User: The target is a bacterial NeuD-family sialic acid O-acetyltransferase, and the binder is a 94-residue minibinder.

Target: MKNLYIVGASGCGREVLNIIKDIHAIRGVQWNIVGFLDDDLQALDSIDCDYQVVGTIKDYLPQANDVLALGIASPQVKEKIVAMLKAKGAVFQSIIHPYVALGRFNTIGEGAVIYSGFGMTVNVKIGDFCTLLACGLGHDVEVGDFSTISSWCNIMGHVKIGNRVFMGGNCSAAPNAVIEDDAYVGVGSVVLRKVKAGKRAFGNPAREMEF

Starting binder: SVDFRALKGLEYVHTFEEDGKEITIVQIDLSDPNSPAQQAAIIFRYRAPDGSVKIKLIESTFVTVDGQRERTSSTRDLANEDELQAWLDEQEAR

A model of the two together, with the target as the first chain:
Amino acid sequence: MKNLYIVGASGCGREVLNIIKDIHAIRGVQWNIVGFLDDDLQALDSIDCDYQVVGTIKDYLPQANDVLALGIASPQVKEKIVAMLKAKGAVFQSIIHPYVALGRFNTIGEGAVIYSGFGMTVNVKIGDFCTLLACGLGHDVEVGDFSTISSWCNIMGHVKIGNRVFMGGNCSAAPNAVIEDDAYVGVGSVVLRKVKAGKRAFGNPAREMEF
Amino acid sequence: SVDFRALKGLEYVHTFEEDGKEITIVQIDLSDPNSPAQQAAIIFRYRAPDGSVKIKLIESTFVTVDGQRERTSSTRDLANEDELQAWLDEQEAR
Repeated sequence: MKNLYIVGASGCGREVLNIIKDIHAIRGVQWNIVGFLDDDLQALDSIDCDYQVVGTIKDYLPQANDVLALGIASPQVKEKIVAMLKAKGAVFQSIIHPYVALGRFNTIGEGAVIYSGFGMTVNVKIGDFCTLLACGLGHDVEVGDFSTISSWCNIMGHVKIGNRVFMGGNCSAAPNAVIEDDAYVGVGSVVLRKVKAGKRAFGNPAREMEF
Repeated sequence: SVDFRALKGLEYVHTFEEDGKEITIVQIDLSDPNSPAQQAAIIFRYRAPDGSVKIKLIESTFVTVDGQRERTSSTRDLANEDELQAWLDEQEAR
């Protein structure tokens, strides 16, 4: 039985713990849950939780029987942390809620975190280290590495989402829409055609935010 | 300057540099678990090298009416970081 640490003790990390507990309740115990890694050792002070912060991310040294569950949703933050941990030889475990509707002919990269209520149909390609909350992905959708799609998003057929994209809750993307690398799509937005790389879009229809 | 890391409901924070300005994007879940409405806020903060800032606050509420999801949004420009902190303190007191 492998020793599991959750990387990040914020809200996302505590939600990942809840998914792991659901896996254990439904399929039996899979991992020895050790606790959280967080660079703020006091992250769980004053927060109800069954586990504690047991070390920092920066000082973590992988052991042969360790696996990490990614508990960080911010795309740019998790990419940097994953890169540092993998350079030390850390091994990541995908955490996928047992009640998700995964369809057929789909691929999912390493280190995925997939919440209950998620569903996808057919011929979907999901990259590495994606965080997928209770959202729906239509046929032939692609999601690049380190992207995070929040709850209540409706991603229609043939949508292409790049790397390190964040989509806030309650977004829609119309068929064939393209959301390029490093884009941010604000909560409640409807993407009809394209969000360019590194741009910030909000609204219905979604428009680039200018400053 | 305001520190976003300790906010309850924080869903996204990203700070980067564009055209000589420091840009911070923050998204916060403001939903009350005792309310059927979902609420969220987005903060855009642009900081120039001379220390001047521009802050845009976007607040959204989502409710279901007759089976249809309706969004109400408002956008405000905040004058400075003190106004932003005051707004944040109001949210924490809720």

Where do they meet?

Model: The binder's strands cover target loops bearing Phe166, Tyr184, Val187, Arg200, Phe202 and Phe211, plus helical Pro75 and Gln76. All structures and binding changes here are computational predictions, not observations.

User: Label the mutant with binder tyrosine 12 to valine and histidine 14 to tyrosine: gain, loss or neutral?

Model: A predicted loss. On the first strand, Tyr12 lies against target Pro75, Phe166 and Tyr184, and His14 against target Gln76. Valine may be too small to replace that ring, but the mutant cannot be placed reliably.

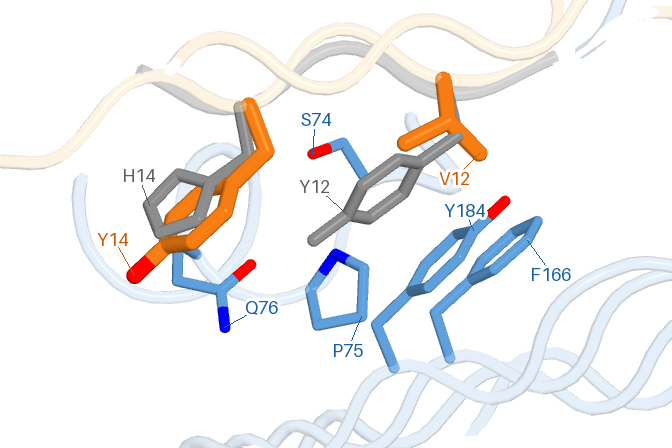
Tyrosine 12 to valine and histidine 14 to tyrosine, overlaid on the earlier pose, with old side chains gray, new ones orange, and target Pro75, Gln76 and Phe166 blue. These views use one predicted model apiece and draw its polar contacts as dashes; the discussion ignores those that don't recur across predictions.

User: Rate phenylalanine 44 to tryptophan with arginine 69 to glutamine.

Model: Harmful, by prediction. Third-strand Phe44 touches target Met209 and Phe211, while fifth-strand Arg69 hydrogen-bonds to target Asn170. The new contacts are uncertain, so either change could be responsible.

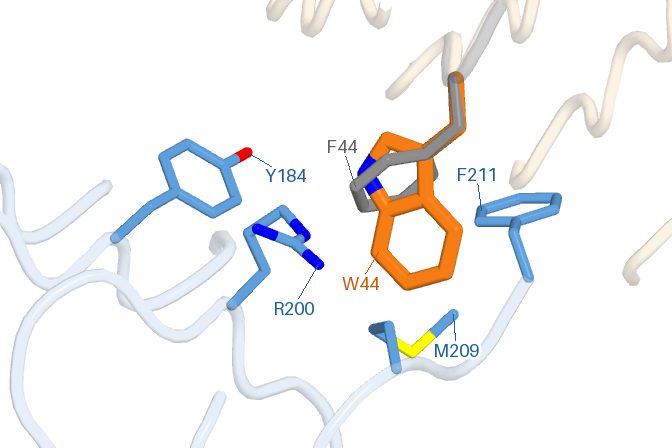
Phenylalanine 44 to tryptophan, overlaid near target Met209 and Phe211.

User: Would binding be better or worse after isoleucine 42 to lysine and arginine 71 to asparagine?

Model: Worse, the model suggests. Third-strand Ile42 sits against target Gly186, Val187 and Phe202, and fifth-strand Arg71 hydrogen-bonds to the target's Gly188 backbone. No dependable pose emerges, but lysine's charge plausibly suits that nonpolar patch poorly.

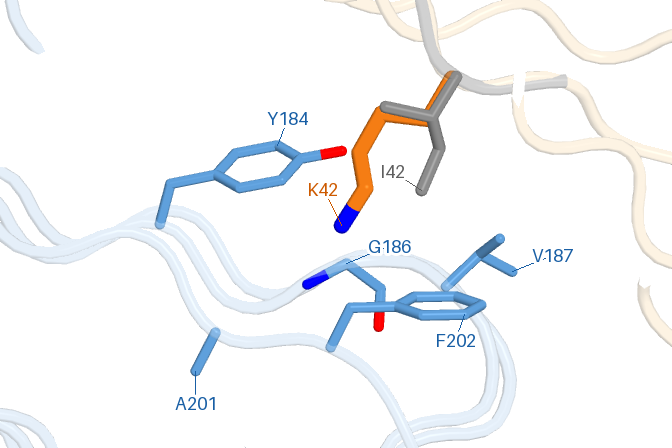
Isoleucine 42 to lysine, overlaid near target Val187 and Phe202.

User: Should isoleucine 42 to methionine with phenylalanine 44 to glycine be avoided?

Model: No, it boosts predicted binding and becomes the working design. Met42 shifts onto target Tyr184 and Met209. Gly44 only grazes target Phe211, which binder Ile23 and Ile25 now reach. Removing the ring may let those neighbours close in, though neither change is tested alone.

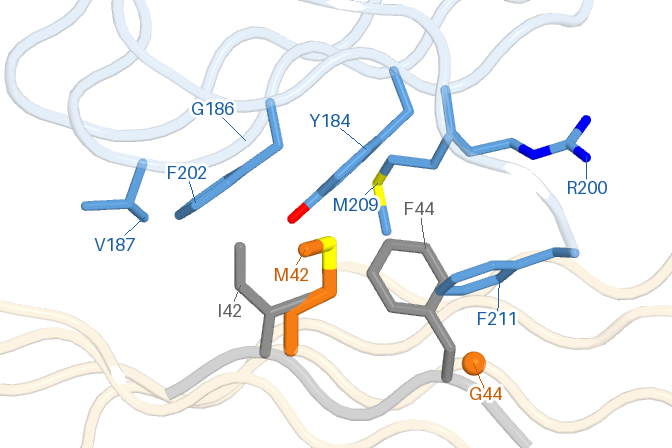
Isoleucine 42 to methionine and phenylalanine 44 to glycine, with target Tyr184, Met209 and Phe211.

User: Assess whether tyrosine 46 to valine with serine 60 to valine gains or loses affinity.

Model: It is expected to gain, and both changes carry forward. Third-strand Val46 keeps tyrosine's contact with target Phe211. Fourth-strand Val60 rests on target Phe202, which serine hardly reaches, and binder Met42 adds target Gly186. Fuller nonpolar packing may explain the pair's advantage.

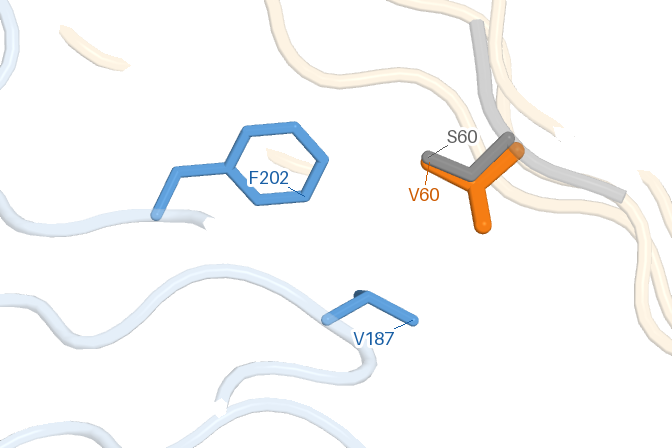
Serine 60 to valine, with target Val187 and Phe202.

User: Label methionine 42 to isoleucine with arginine 71 to valine: gain, loss or neutral?

Model: A computed gain, and both join the working design. Ile42 keeps methionine's current contacts with target Tyr184, Gly186 and Phe202, adding Val187 and Met209. Val71 gives up target Gly188, while binder Gln27 gains a hydrogen bond to the target's Val187 backbone. Branched isoleucine may fit more snugly, though Val71 could contribute too.

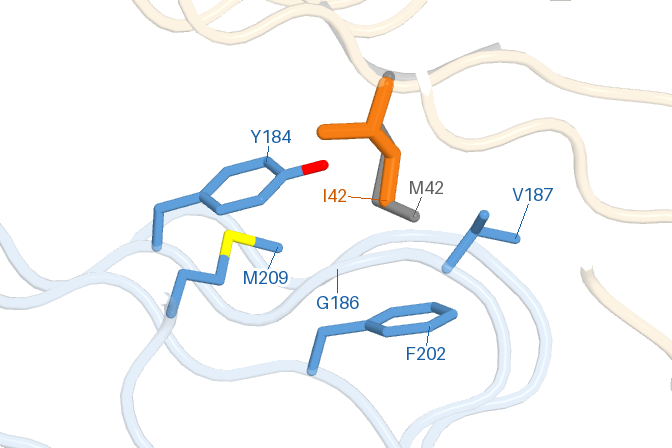
Methionine 42 to isoleucine, with target Tyr184, Val187 and Phe202.

User: Rate tyrosine 12 to tryptophan with histidine 14 to leucine.

Model: Very harmful, by prediction. Tryptophan may crowd Tyr12's place against target Pro75, Phe166 and Tyr184, and leucine removes a polar neighbour of target Gln76. The mutant's placement is unresolved.

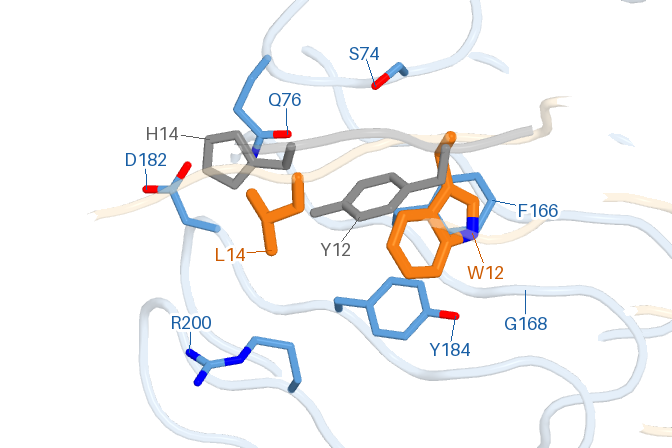
Tyrosine 12 to tryptophan and histidine 14 to leucine, overlaid near target Gln76, Phe166 and Tyr184.

User: Is binding better or worse after glutamine 27 to tyrosine and isoleucine 42 to leucine?

Model: Far worse, as modelled. Second-strand Gln27 hydrogen-bonds to target Tyr184 and the Val187 backbone, both residues that binder Ile42 also touches. A bulky ring and different branching could disrupt this arrangement, although the new geometry is uncertain.

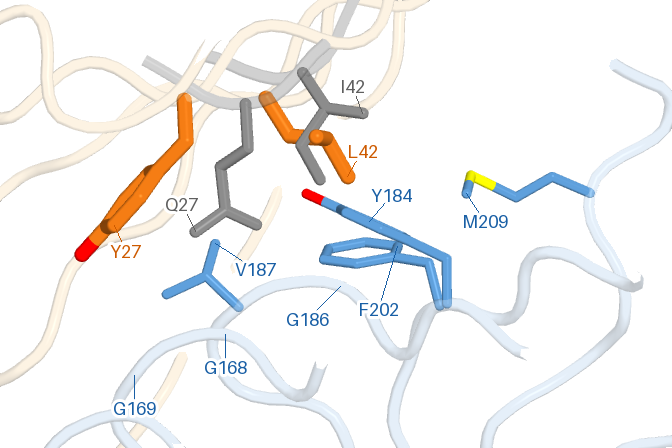
Glutamine 27 to tyrosine and isoleucine 42 to leucine, with target Tyr184 and Val187.

User: Should tyrosine 12 to tryptophan with valine 13 to threonine be avoided?

Model: Yes, predicted binding drops sharply, with no trustworthy pose. Binder Val13 bonds to target Ser74 through its backbone, which threonine could also do. Suspicion therefore falls on tryptophan again, without isolating it.

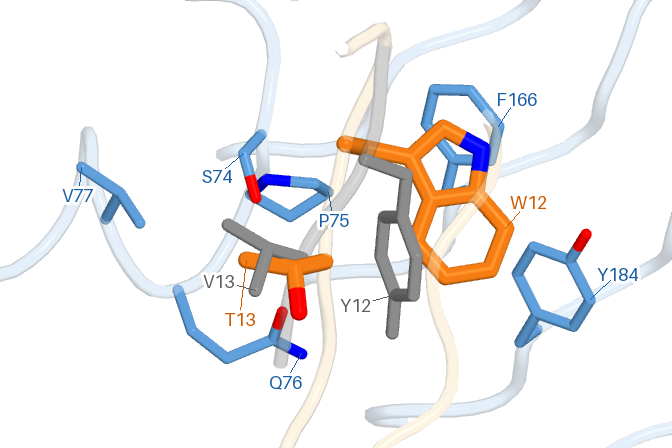
Tyrosine 12 to tryptophan and valine 13 to threonine, overlaid near target Ser74, Pro75 and Phe166.

User: Assess glutamate 18 to aspartate with valine 60 to serine.

Model: It is expected to lose much affinity. First-strand Glu18 forms salt bridges with target Lys199 and Arg200, and the shorter aspartate loses both. Ser60 only brushes target Val187 and Phe202, which valine covers. Binder Gln38 gains a hydrogen bond to target Asn170, apparently too little to compensate.

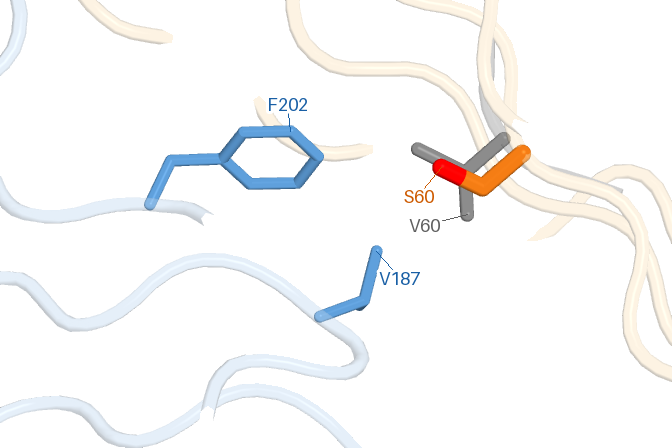
Valine 60 to serine, with target Val187 and Phe202.

User: Label tyrosine 12 to phenylalanine with isoleucine 42 to tyrosine: gain, loss or neutral?

Model: A large predicted loss. Binder position 12 loses only a hydroxyl, whereas a ring at 42 may overfill isoleucine's space against target Gly186 and Val187. Without a reliable structure, neither change is cleared.

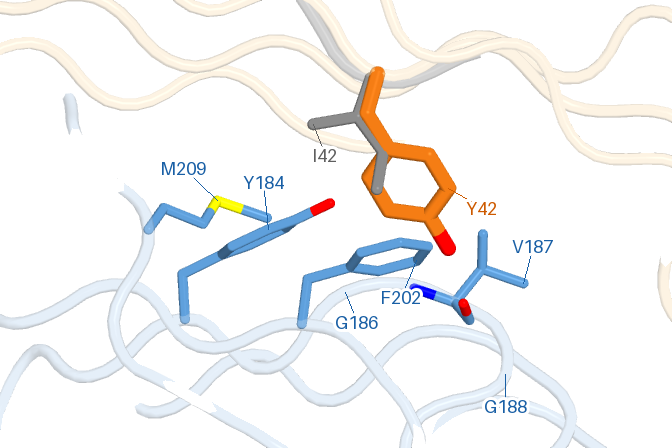
Isoleucine 42 to tyrosine, overlaid near target Gly186, Val187 and Phe202.

User: Rate glutamate 18 to leucine with isoleucine 42 to serine.

Model: Very harmful, the model indicates. The pose is unsettled, but leucine cannot form salt bridges with target Lys199 and Arg200, and small, polar serine probably underfills isoleucine's patch.

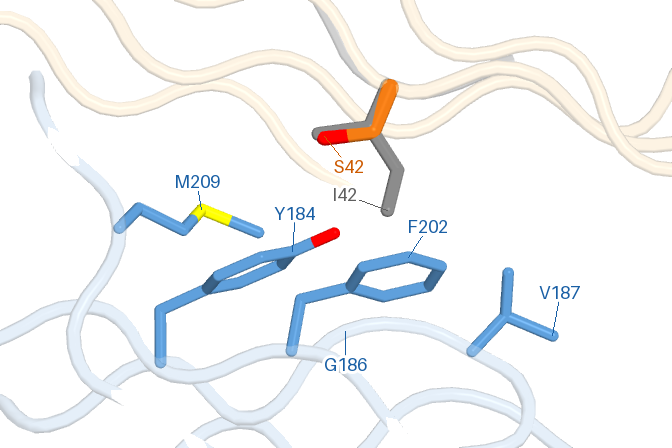
Isoleucine 42 to serine, overlaid near target Tyr184, Val187 and Phe202.

User: Is binding better or worse after glutamate 11 to aspartate and glutamate 18 to aspartate?

Model: Worse, by prediction. First-strand position 11 scarcely meets target Phe166 either way, while Asp18 loses hold of target Lys199 and Arg200. The charge is unchanged, so reach seems to matter.

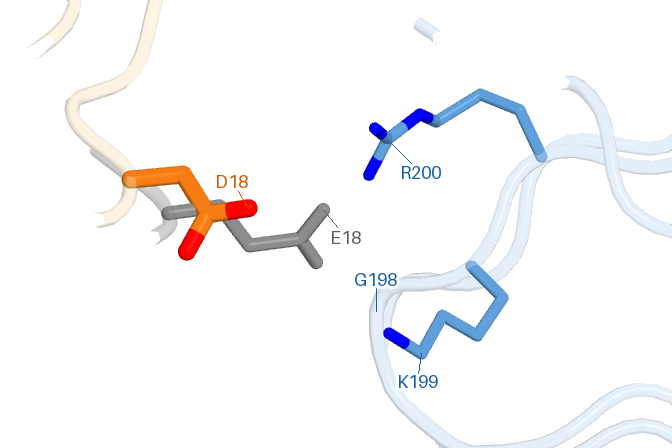
Glutamate 18 to aspartate, with target Lys199 and Arg200.

User: Should glutamate 11 to arginine with phenylalanine 16 to tyrosine be avoided?

Model: Not necessarily; it is computed as neutral and is not kept. Arg11 forms a salt bridge with target Glu15. First-strand Tyr16 retains the contact with target Arg200 and hydrogen-bonds to the target's Asp182 backbone. However, binder Glu18 nears like-charged target Glu208, and binder Ile58 and Arg69 lose some packing, perhaps cancelling those additions.

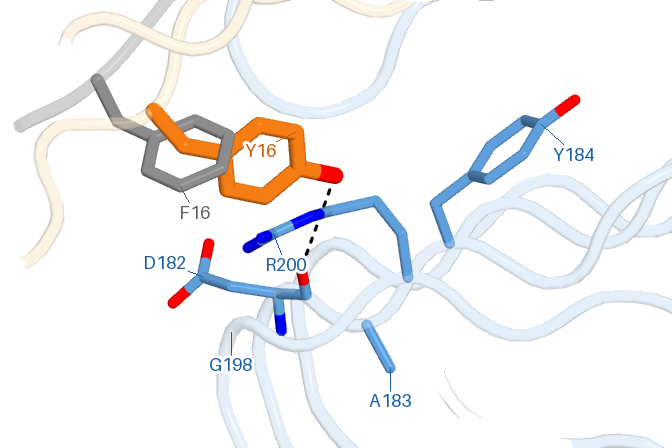
Phenylalanine 16 to tyrosine, with target Asp182, Gly198 and Arg200.

User: Assess histidine 14 to tyrosine with phenylalanine 62 to methionine.

Model: Predicted affinity probably holds, and the working design stays. Tyr14 touches target Gln76 as histidine does. Fourth-strand Met62 keeps target Asn170 and Val187 but loses Gly188, and binder Glu18 loses its bridge to target Lys199. Tolerance of Tyr14 here suggests Val12 is the first mutant's problem.

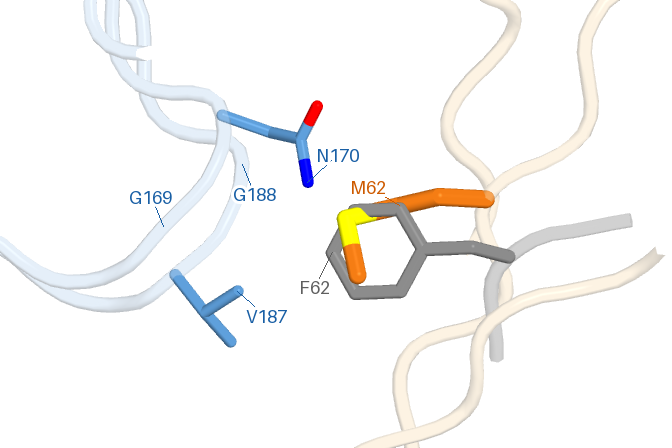
Phenylalanine 62 to methionine, with target Asn170, Val187 and Gly188.

User: Label glycine 44 to tyrosine with serine 73 to asparagine: gain, loss or neutral?

Model: Neutral as modelled, and not kept. Unlike glycine, Tyr44 presses against target Met209 and Phe211 and hydrogen-bonds to Arg200. Binder Lys54 also reaches target Phe211, but binder Ile25 and Ile58 lose it, suggesting a trade. Fifth-strand position 73 touches target Phe202 either way.

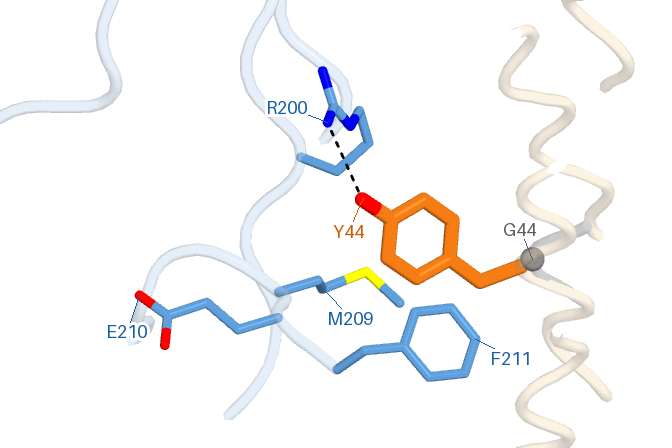
Glycine 44 to tyrosine, with target Arg200, Met209 and Phe211.

User: Rate lysine 56 to tyrosine with valine 60 to glutamate.

Model: Very harmful, by prediction. Fourth-strand Lys56 lies against target Phe211, and Val60 against target Val187 and Phe202. Burying glutamate there would plausibly be costly, but no clear pose confirms this, and tyrosine may contribute.

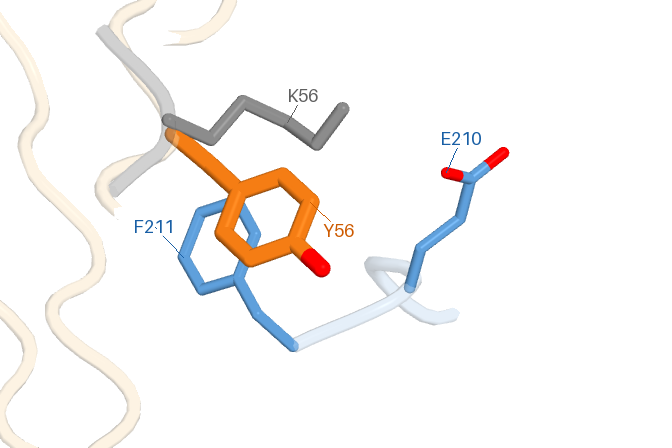
Lysine 56 to tyrosine, overlaid near target Glu210 and Phe211.

User: Is binding better or worse after isoleucine 23 to glutamate and arginine 69 to histidine?

Model: Worse, the model suggests. Second-strand Glu23 retains target Phe211 and adds a salt bridge to Arg200, but His69 loses arginine's hydrogen bond to target Asn170. Binder Val13 also loses its bond to target Ser74. The new bridge apparently cannot offset the losses.

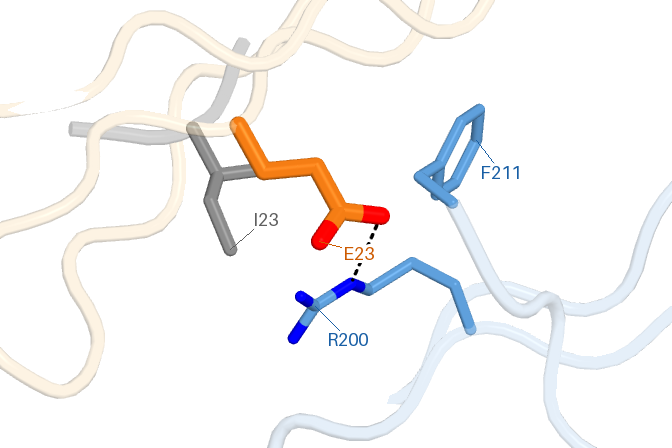
Isoleucine 23 to glutamate, with target Arg200 and Phe211.

User: Which design ranks best overall?

Model: The sixth mutant, predicted to bind far better than the start. It carries phenylalanine 44 to glycine, tyrosine 46 to valine, serine 60 to valine and arginine 71 to valine, with isoleucine back at 42.

Final binder: SVDFRALKGLEYVHTFEEDGKEITIVQIDLSDPNSPAQQAAIIGRVRAPDGSVKIKLIEVTFVTVDGQREVTSSTRDLANEDELQAWLDEQEAR

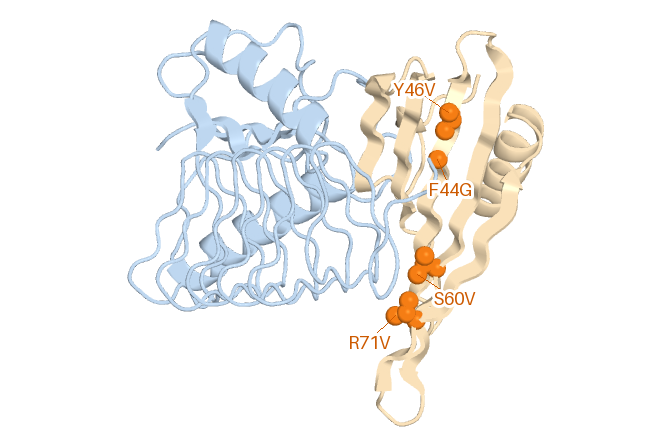
The whole final complex, with the target pale blue, the binder pale orange and side chains differing from the start as orange spheres.

User: What does this target want from a binder?

Model: The predictions favor a compact, branched, nonpolar centre, with binder Ile42 and Val60 covering target Val187 and Phe202. Around it, they favor binder Tyr12's ring against target Pro75, Phe166 and Tyr184, and binder Ile23, Ile25, Val46 and Ile58 around target Phe211. Polar contacts appear to need reach: binder Glu18 to target Lys199 and Arg200, binder Gln27 to target Tyr184 and Val187, and binder Arg69 to target Asn170. Binder positions 11, 14, 16, 62 and 73 tolerate some variation, and 44 needs no ring.

Because the changes come in pairs, individual preferences remain inferences. On the binder, the predictions argue against valine or tryptophan at 12, shortening or neutralizing Glu18, rings at 27 or 42, and polar or charged side chains at 42 or 60.